The target is acetolactate synthase from Rhodobacterales, possibly just one domain of it.

Target sequence: MAPAPALYATTAVDAIRTPSGLTVTFHDVVTDAPGLGLAYRFRFVAPDLDPAADYVTTEADLVWLCHAFALPRLAEIGPAPDRIMISLADRPVPFGETAPEAVQFFEAYALQGTECVWQGF

Starting minibinder sequence: SRAAGKQIIENLEEELENLKEQLANADEDDEDEIKRLENLILFLEMILAGLRALYPKMGEDDEDIEGRMKFLEKQYYAFKLMVAPASQQ

Co-folded model of the target and the binder:
Amino acid sequence: MAPAPALYATTAVDAIRTPSGLTVTFHDVVTDAPGLGLAYRFRFVAPDLDPAADYVTTEADLVWLCHAFALPRLAEIGPAPDRIMISLADRPVPFGETAPEAVQFFEAYALQGTECVWQGF
Amino acid sequence: SRAAGKQIIENLEEELENLKEQLANADEDDEDEIKRLENLILFLEMILAGLRALYPKMGEDDEDIEGRMKFLEKQYYAFKLMVAPASQQ
Repeated sequence: MAPAPALYATTAVDAIRTPSGLTVTFHDVVTDAPGLGLAYRFRFVAPDLDPAADYVTTEADLVWLCHAFALPRLAEIGPAPDRIMISLADRPVPFGETAPEAVQFFEAYALQGTECVWQGF
Repeated sequence: SRAAGKQIIENLEEELENLKEQLANADEDDEDEIKRLENLILFLEMILAGLRALYPKMGEDDEDIEGRMKFLEKQYYAFKLMVAPASQQ
């Protein structure tokens, strides 16, 4: 009784290893009607995320997730967005809720050509 | 610089007062907007607590603490965008 082929995919398919060595899993993508243009919110879970993580390392991981994960998947979601948002949390958090006990980091990027570019607020 | 760190705190304290005013004026029947504002206030208070813990440790040319403070400021505004209402920005 062989398991479905998805068994082989579970060893590495949902797991992503960031440049800092952090293991993350993709949770979901949330789209919304634009107020500042169209935004796609890619949300990730990393159980080993450290609240004292170095901010430079964290920023590098966030932009890397935008480039390596989000950009290649944009065509599957819909029209080209104005913004790509990345969130990284140590546990699943319901969308739109504050979880003061969770470790969370966020970043928003503009899509400029084939690059995720941080724009000021 | 220490001036930049102080400015970050002052700007976010002003933002907090603006959010509290928006909450006070919110339509009591708009439960989603009330919840959004309450979440923003809670998160901003957490960010300000972190900034207030860092600022006293900042030396005159402390690039590391300044960078950490700027990162916290970015966390607030990124979260604000994350939870922004779809119909208006």

All structures and binding outcomes described here were computed, and none was measured.

The first variant carried F71M, and its predicted affinity stood below that of the starting design. F71, on the binder's third helix, had rested against the target's Y55, T58, E59 and F105. With methionine there, the model could not place the binder with confidence, so the new contacts were unknown. Methionine is hydrophobic but narrow and flexible, and it may have been a poor substitute for a flat ring among the target's aromatic side chains. The starting design remained the working design.

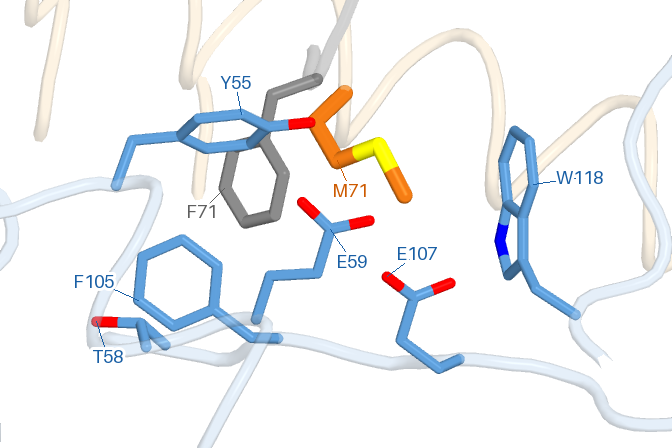
F71M is shown with the target's Y55, T58, E59 and F105, with the old side chain in gray, the new one in orange and target residues in blue. Throughout, dashed lines are the polar contacts of just the one model drawn; only those that persist from model to model count as bonds in the text.

After F43M and F71L together, the binder was predicted to bind more loosely. F43, on the second helix, had lain against the target's F106, so this variant removed aromatic rings from both of the helices facing the target. No reliable pose emerged. Lost ring packing was a plausible cause, although the damage could not be divided between the mutations, and neither was kept.

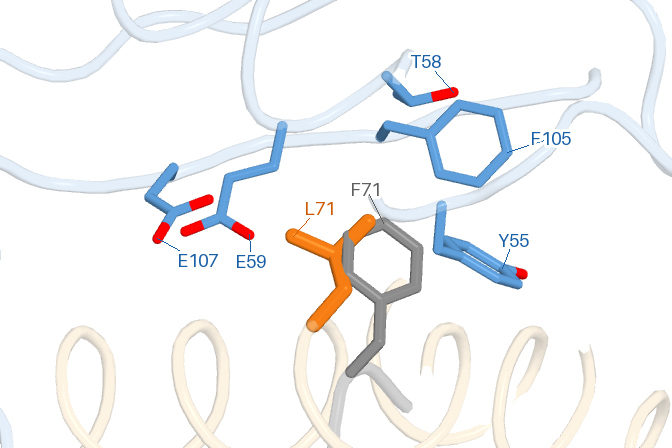
F71L is shown with the target's Y55, T58, E59, F105 and E107.

The model suggested that F71L combined with A84Q left affinity lower than before. A84, in the loop after the third helix, had only grazed the target's D32 and R41, and the variant's placement was again uncertain. A84Q may have contributed, but the common thread so far was the loss of F71. Its site appeared to need an aromatic ring, or at least more bulk than leucine or methionine offered. Both mutations were dropped.

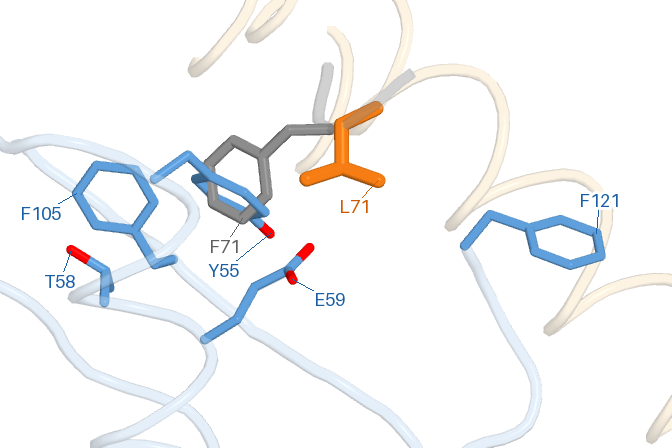
F71L is shown beside the target's Y55, T58, E59, F105 and F121.

The K80A variant came out with much better predicted binding. Position 80, on the binder's third helix, had no lasting contact with the target as either lysine or alanine. The one gain was on the second helix, where the binder's N39 formed a hydrogen bond to the backbone of the target's T98. Alanine favors helices and may have steadied the segment carrying the binder's L81 and M82, but the contacts did little to explain so large an effect. K80A entered the working design.

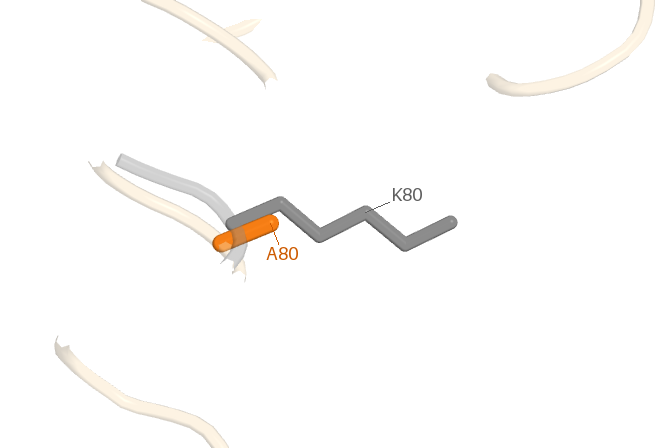
K80A is shown with no target residue near enough to be drawn.

N39Q was expected to weaken binding sharply. On the second helix, N39 had packed against the target's loop residues E97 and T98 and hydrogen-bonded with T98, through its own backbone and to that of the threonine. Glutamine preserved those bonds and the E97 contact, and added a hydrogen bond to T98 while giving up the packing against it. The longer side chain may have fitted the loop less snugly in this background, though the contacts gave no clear reason for the size of the drop. The working design kept N39.

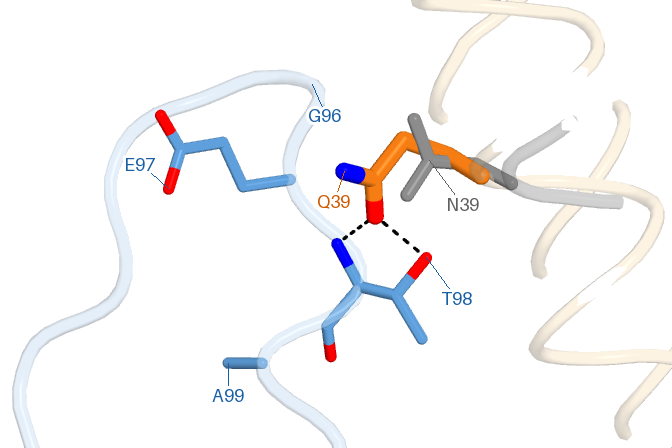
N39Q is shown with the target's G96, E97, T98 and A99.

L42Y probably impaired binding, and by a wide computed margin. Tyrosine at this second-helix position touched the target's T98 and P100, just as leucine had. One turn away, however, the binder's N39 lost its packing against the target's E97 and its hydrogen bonds with T98. The larger ring may have pushed the helix off this loop, preserving its own contacts at its neighbor's expense. L42 was retained.

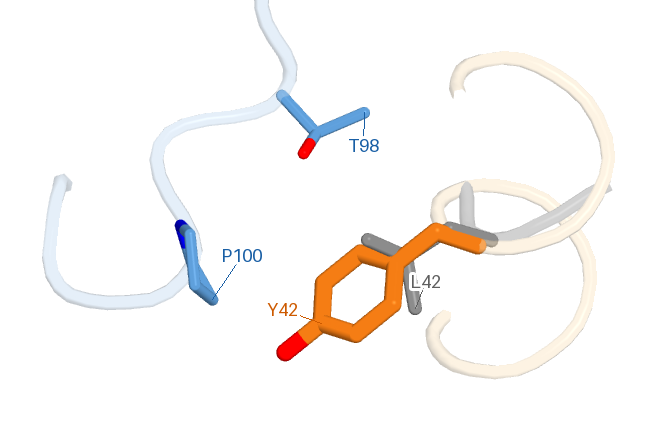
L42Y is shown with the target's T98 and P100.

Predicted affinity after F43Y and D64E stood far below that of the working design. The binder's F43 had been packing against the target's T98 and F106, while D64, in the loop before the third helix, had only brushed the target's Y55. The variant yielded no trustworthy pose. Burying a tyrosine hydroxyl without a partner can be costly, which might account for the result, but D64E could not be cleared of blame. Neither mutation was carried forward.

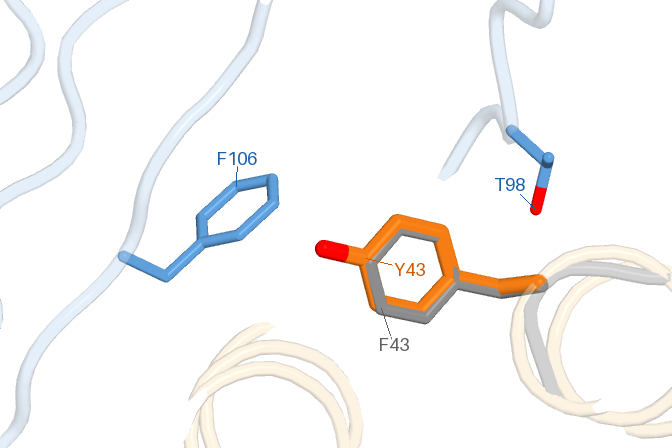
F43Y is shown with the target's T98 and F106, with the variant overlaid on the earlier design's pose.

After Y77H and L81Q, the binder was predicted to bind far more loosely. Both positions lay on the third helix, where Y77 had leaned on the target's F121 and L81 had nestled against R83, M85 and F121. The model could not settle on a placement for the variant. Histidine is smaller than tyrosine and glutamine much more polar than leucine, so together they probably covered this largely hydrophobic patch less well. Their separate effects were unresolved, and both were discarded.

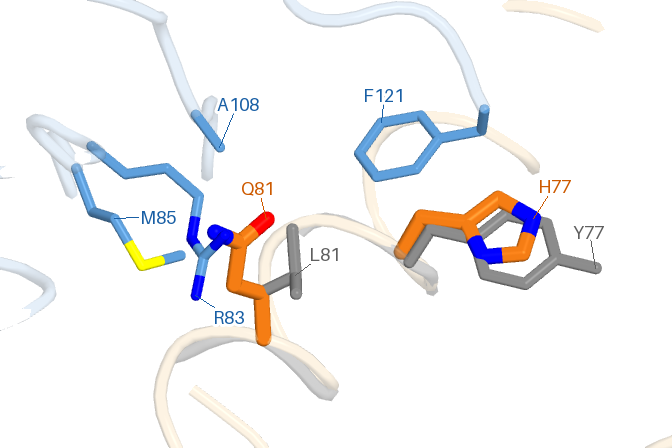
L81Q and Y77H are shown with the target's R83, M85, A108 and F121, with the variant overlaid on the earlier design's pose.

The model suggested that N39Q paired with P56A left affinity higher than before. The binder's Q39 made the same contacts with the target's E97 and T98 as it had when tried alone, and position 56, on the second helix, stayed clear of the target. Elsewhere, the binder's M46 gained packing against the target's T98, and its D64 gained a hydrogen bond to the target's Y55.

Because N39Q alone had fared so poorly in the same background, the turnaround pointed to P56A. Proline lacks the backbone NH needed for regular helical hydrogen bonding, so alanine may have relaxed the helix and the loop beyond it. P56A was not tried alone, which left open whether Q39 helped or was merely tolerated. Both mutations joined the working design.

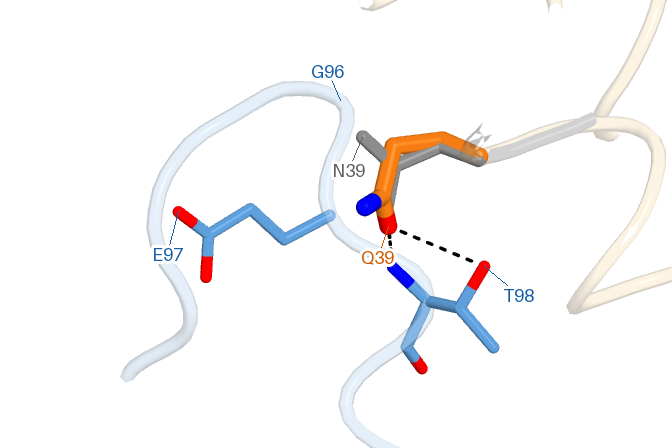
N39Q is shown beside the target's G96, E97 and T98.

For the Y77F variant, the prediction was much worse binding. Phenylalanine still lay against the target's F121, but contacts shifted elsewhere. The binder's Q39 traded packing on the target's E97 for T98, and its F79 also reached T98. Meanwhile its M46 lost T98, and its D64 lost the hydrogen bond to the target's Y55. The tyrosine hydroxyl had shown no hydrogen bond to the target, so its role was unclear, although the scattered changes suggested that the binder sat differently without it. Y77 stayed.

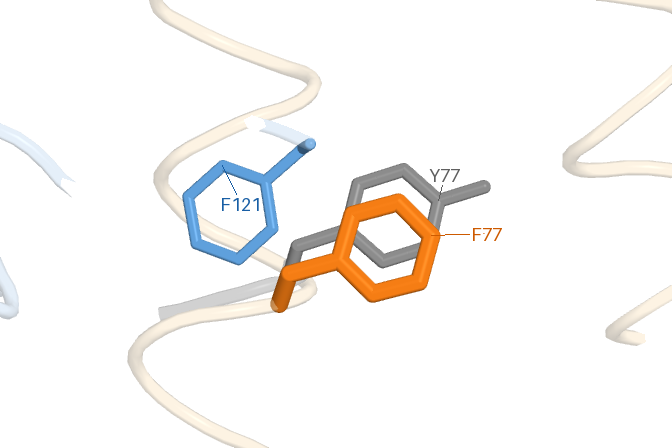
Y77F is shown with the target's F121.

K57E with S87G was expected to leave binding essentially unchanged. Neither position 57 on the binder's second helix nor position 87 in its tail engaged the target consistently, before or after mutation. The hydrogen bond from the binder's D64 to the target's Y55 disappeared at no evident cost, suggesting that it was not essential. The working design was left as it was.

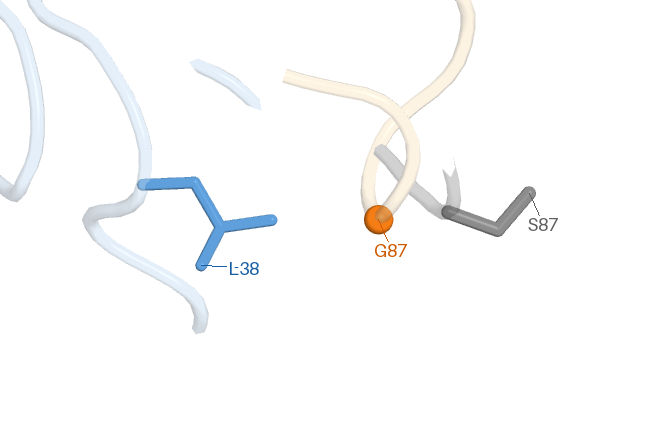
S87G is shown with the target's L38.

E73K probably improved binding, according to the model. Glutamate at this third-helix position had made no regular contact with the target, and lysine only just reached the target's F121. So faint a touch hardly explained the gain. The charge reversal may have suited the acidic surface around the target's E59 and E107, which the binder's neighboring K74 already engaged, although K73 formed no salt bridge of its own. E73K was added to the working design.

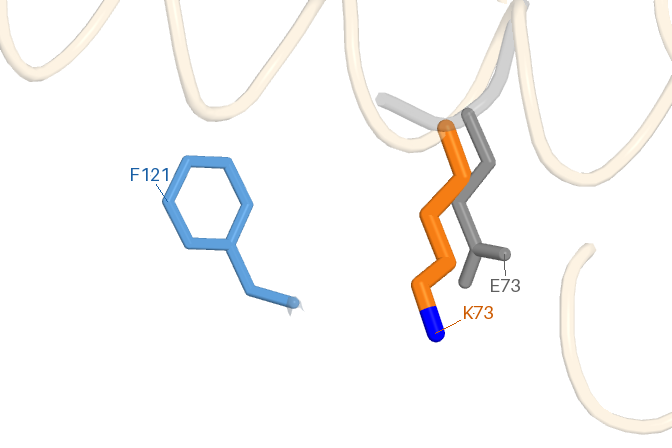
E73K is shown with the target's F121.

Computed affinity after Y77R stood far below that of the working design. Arginine maintained the contact with the target's F121, and the binder's L42 gained one with the target's P100. However, the binder's M46 lost packing against the target's T98, as did K74 against E107 and L81 against M85. As with phenylalanine, reaching F121 was not enough. Tyrosine's combination of a rigid ring and a polar tip may have helped to seat the surrounding residues, and it was kept.

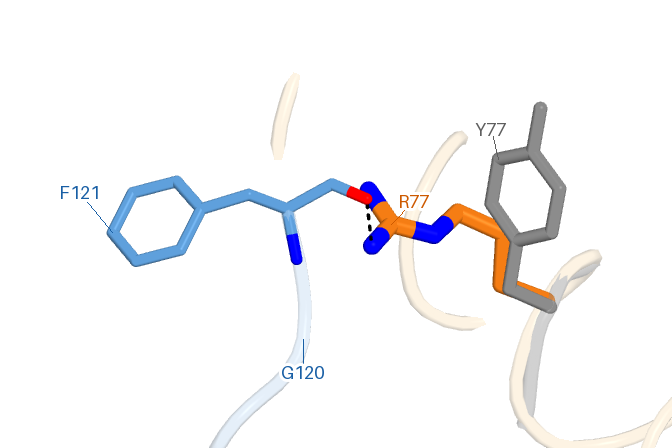
Y77R is shown with the target's G120 and F121.

After R68K and L81A, the binder was predicted to bind much more loosely. R68, early in the third helix, had packed against the target's Y55, and L81 had covered the target's R83, M85 and F121. No dependable pose was found. Lysine preserved the charge but lacked arginine's flat guanidinium group, and alanine was probably too short to fill the space left by leucine. Either change could have mattered, and neither was adopted.

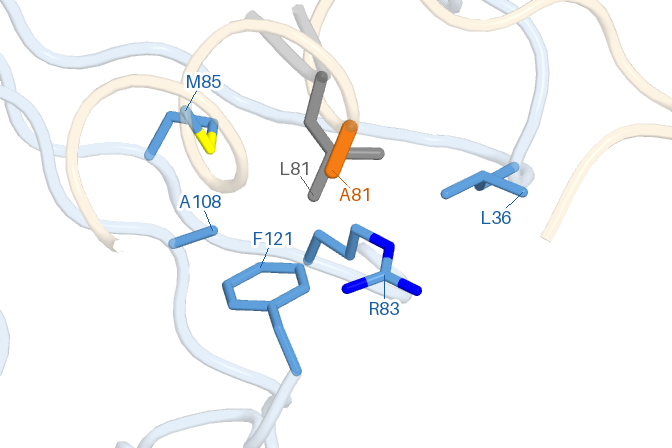
L81A is shown with the target's L36, R83, M85, A108 and F121.

The model suggested that K74R with A84L left affinity far lower than before. On the third helix, K74 had formed salt bridges with the target's E59 and E107 while packing against E107, W118 and F121. Arginine held on to all of these except the packing against E107. In the binder's tail, L84 contacted the target's P34, whereas alanine had skimmed R41. The broader arginine may have fitted less well, or the leucine may have displaced the end of the helix, but these modest changes did not identify a cause. Both mutations were set aside.

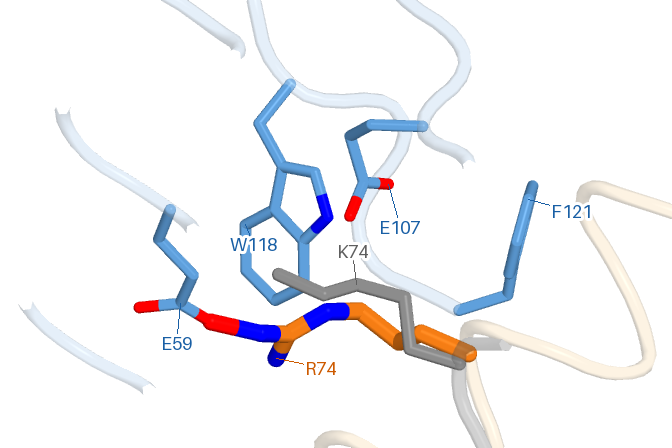
K74R is shown with the target's E59, E107, W118 and F121.

L81R was predicted to cut binding severely. Leucine's packing against the target's R83, M85 and F121 gave way to a complex that could not be modelled with confidence. Arginine would have brought a positive charge onto a hydrophobic patch next to the target's own R83. This single mutation isolated position 81, and it agreed with the paired glutamine and alanine variants in suggesting a need for a sizeable nonpolar side chain. L81 was retained.

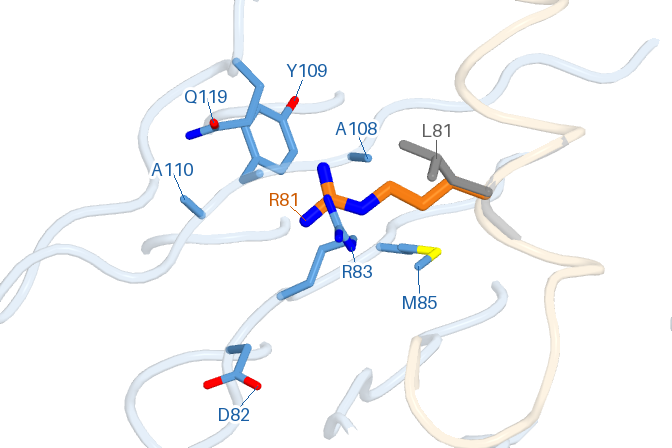
L81R is shown with the target's D82, R83, M85, A108 and Y109, with the variant overlaid on the earlier design's pose.

The best design overall carried N39Q, P56A, E73K and K80A. It had a confidently modelled interface and far better predicted binding than the starting design.

Final sequence: SRAAGKQIIENLEEELENLKEQLANADEDDEDEIKRLEQLILFLEMILAGLRALYAKMGEDDEDIEGRMKFLKKQYYAFALMVAPASQQ

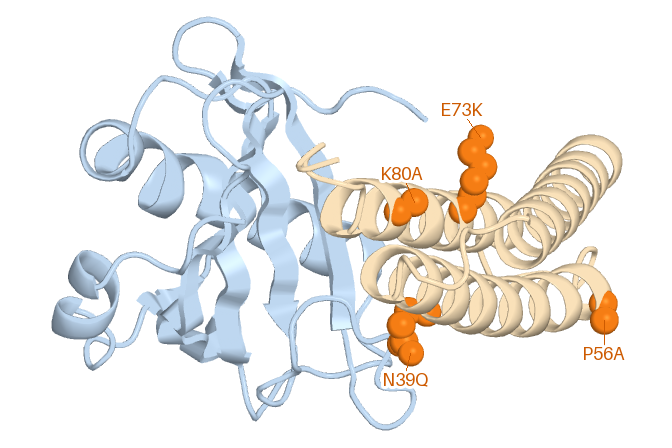
The whole final complex is shown with the target in pale blue, the binder in pale orange and the side chains that differ from the start as orange spheres.

For this target, the predictions favored a third helix with phenylalanine at 71 against the target's Y55 and F105, tyrosine at 77 against F121, and leucine at 81 against R83, M85 and F121. Lysine at binder position 74 paired with the target's E59 and E107, though its advantage over arginine was not isolated. The binder's Q75, A78, F79 and M82 all met the target's F106 but were never varied. On the second helix, the favored arrangement put a hydrogen-bonding amide at 39 and hydrophobic L42, F43 and M46 along the target's loop from E97 to P100.

The predictions argued against replacing the ring at binder position 71, adding bulk at 42, exchanging tyrosine at 77 or putting charge at 81. They also disfavored glutamine at 39 unless alanine at 56 came with it. The predicted gains came from positions with little or no direct target contact, favoring helix-friendly alanines at 56 and 80 and a lysine at 73 around an otherwise preserved hydrophobic core of contacts.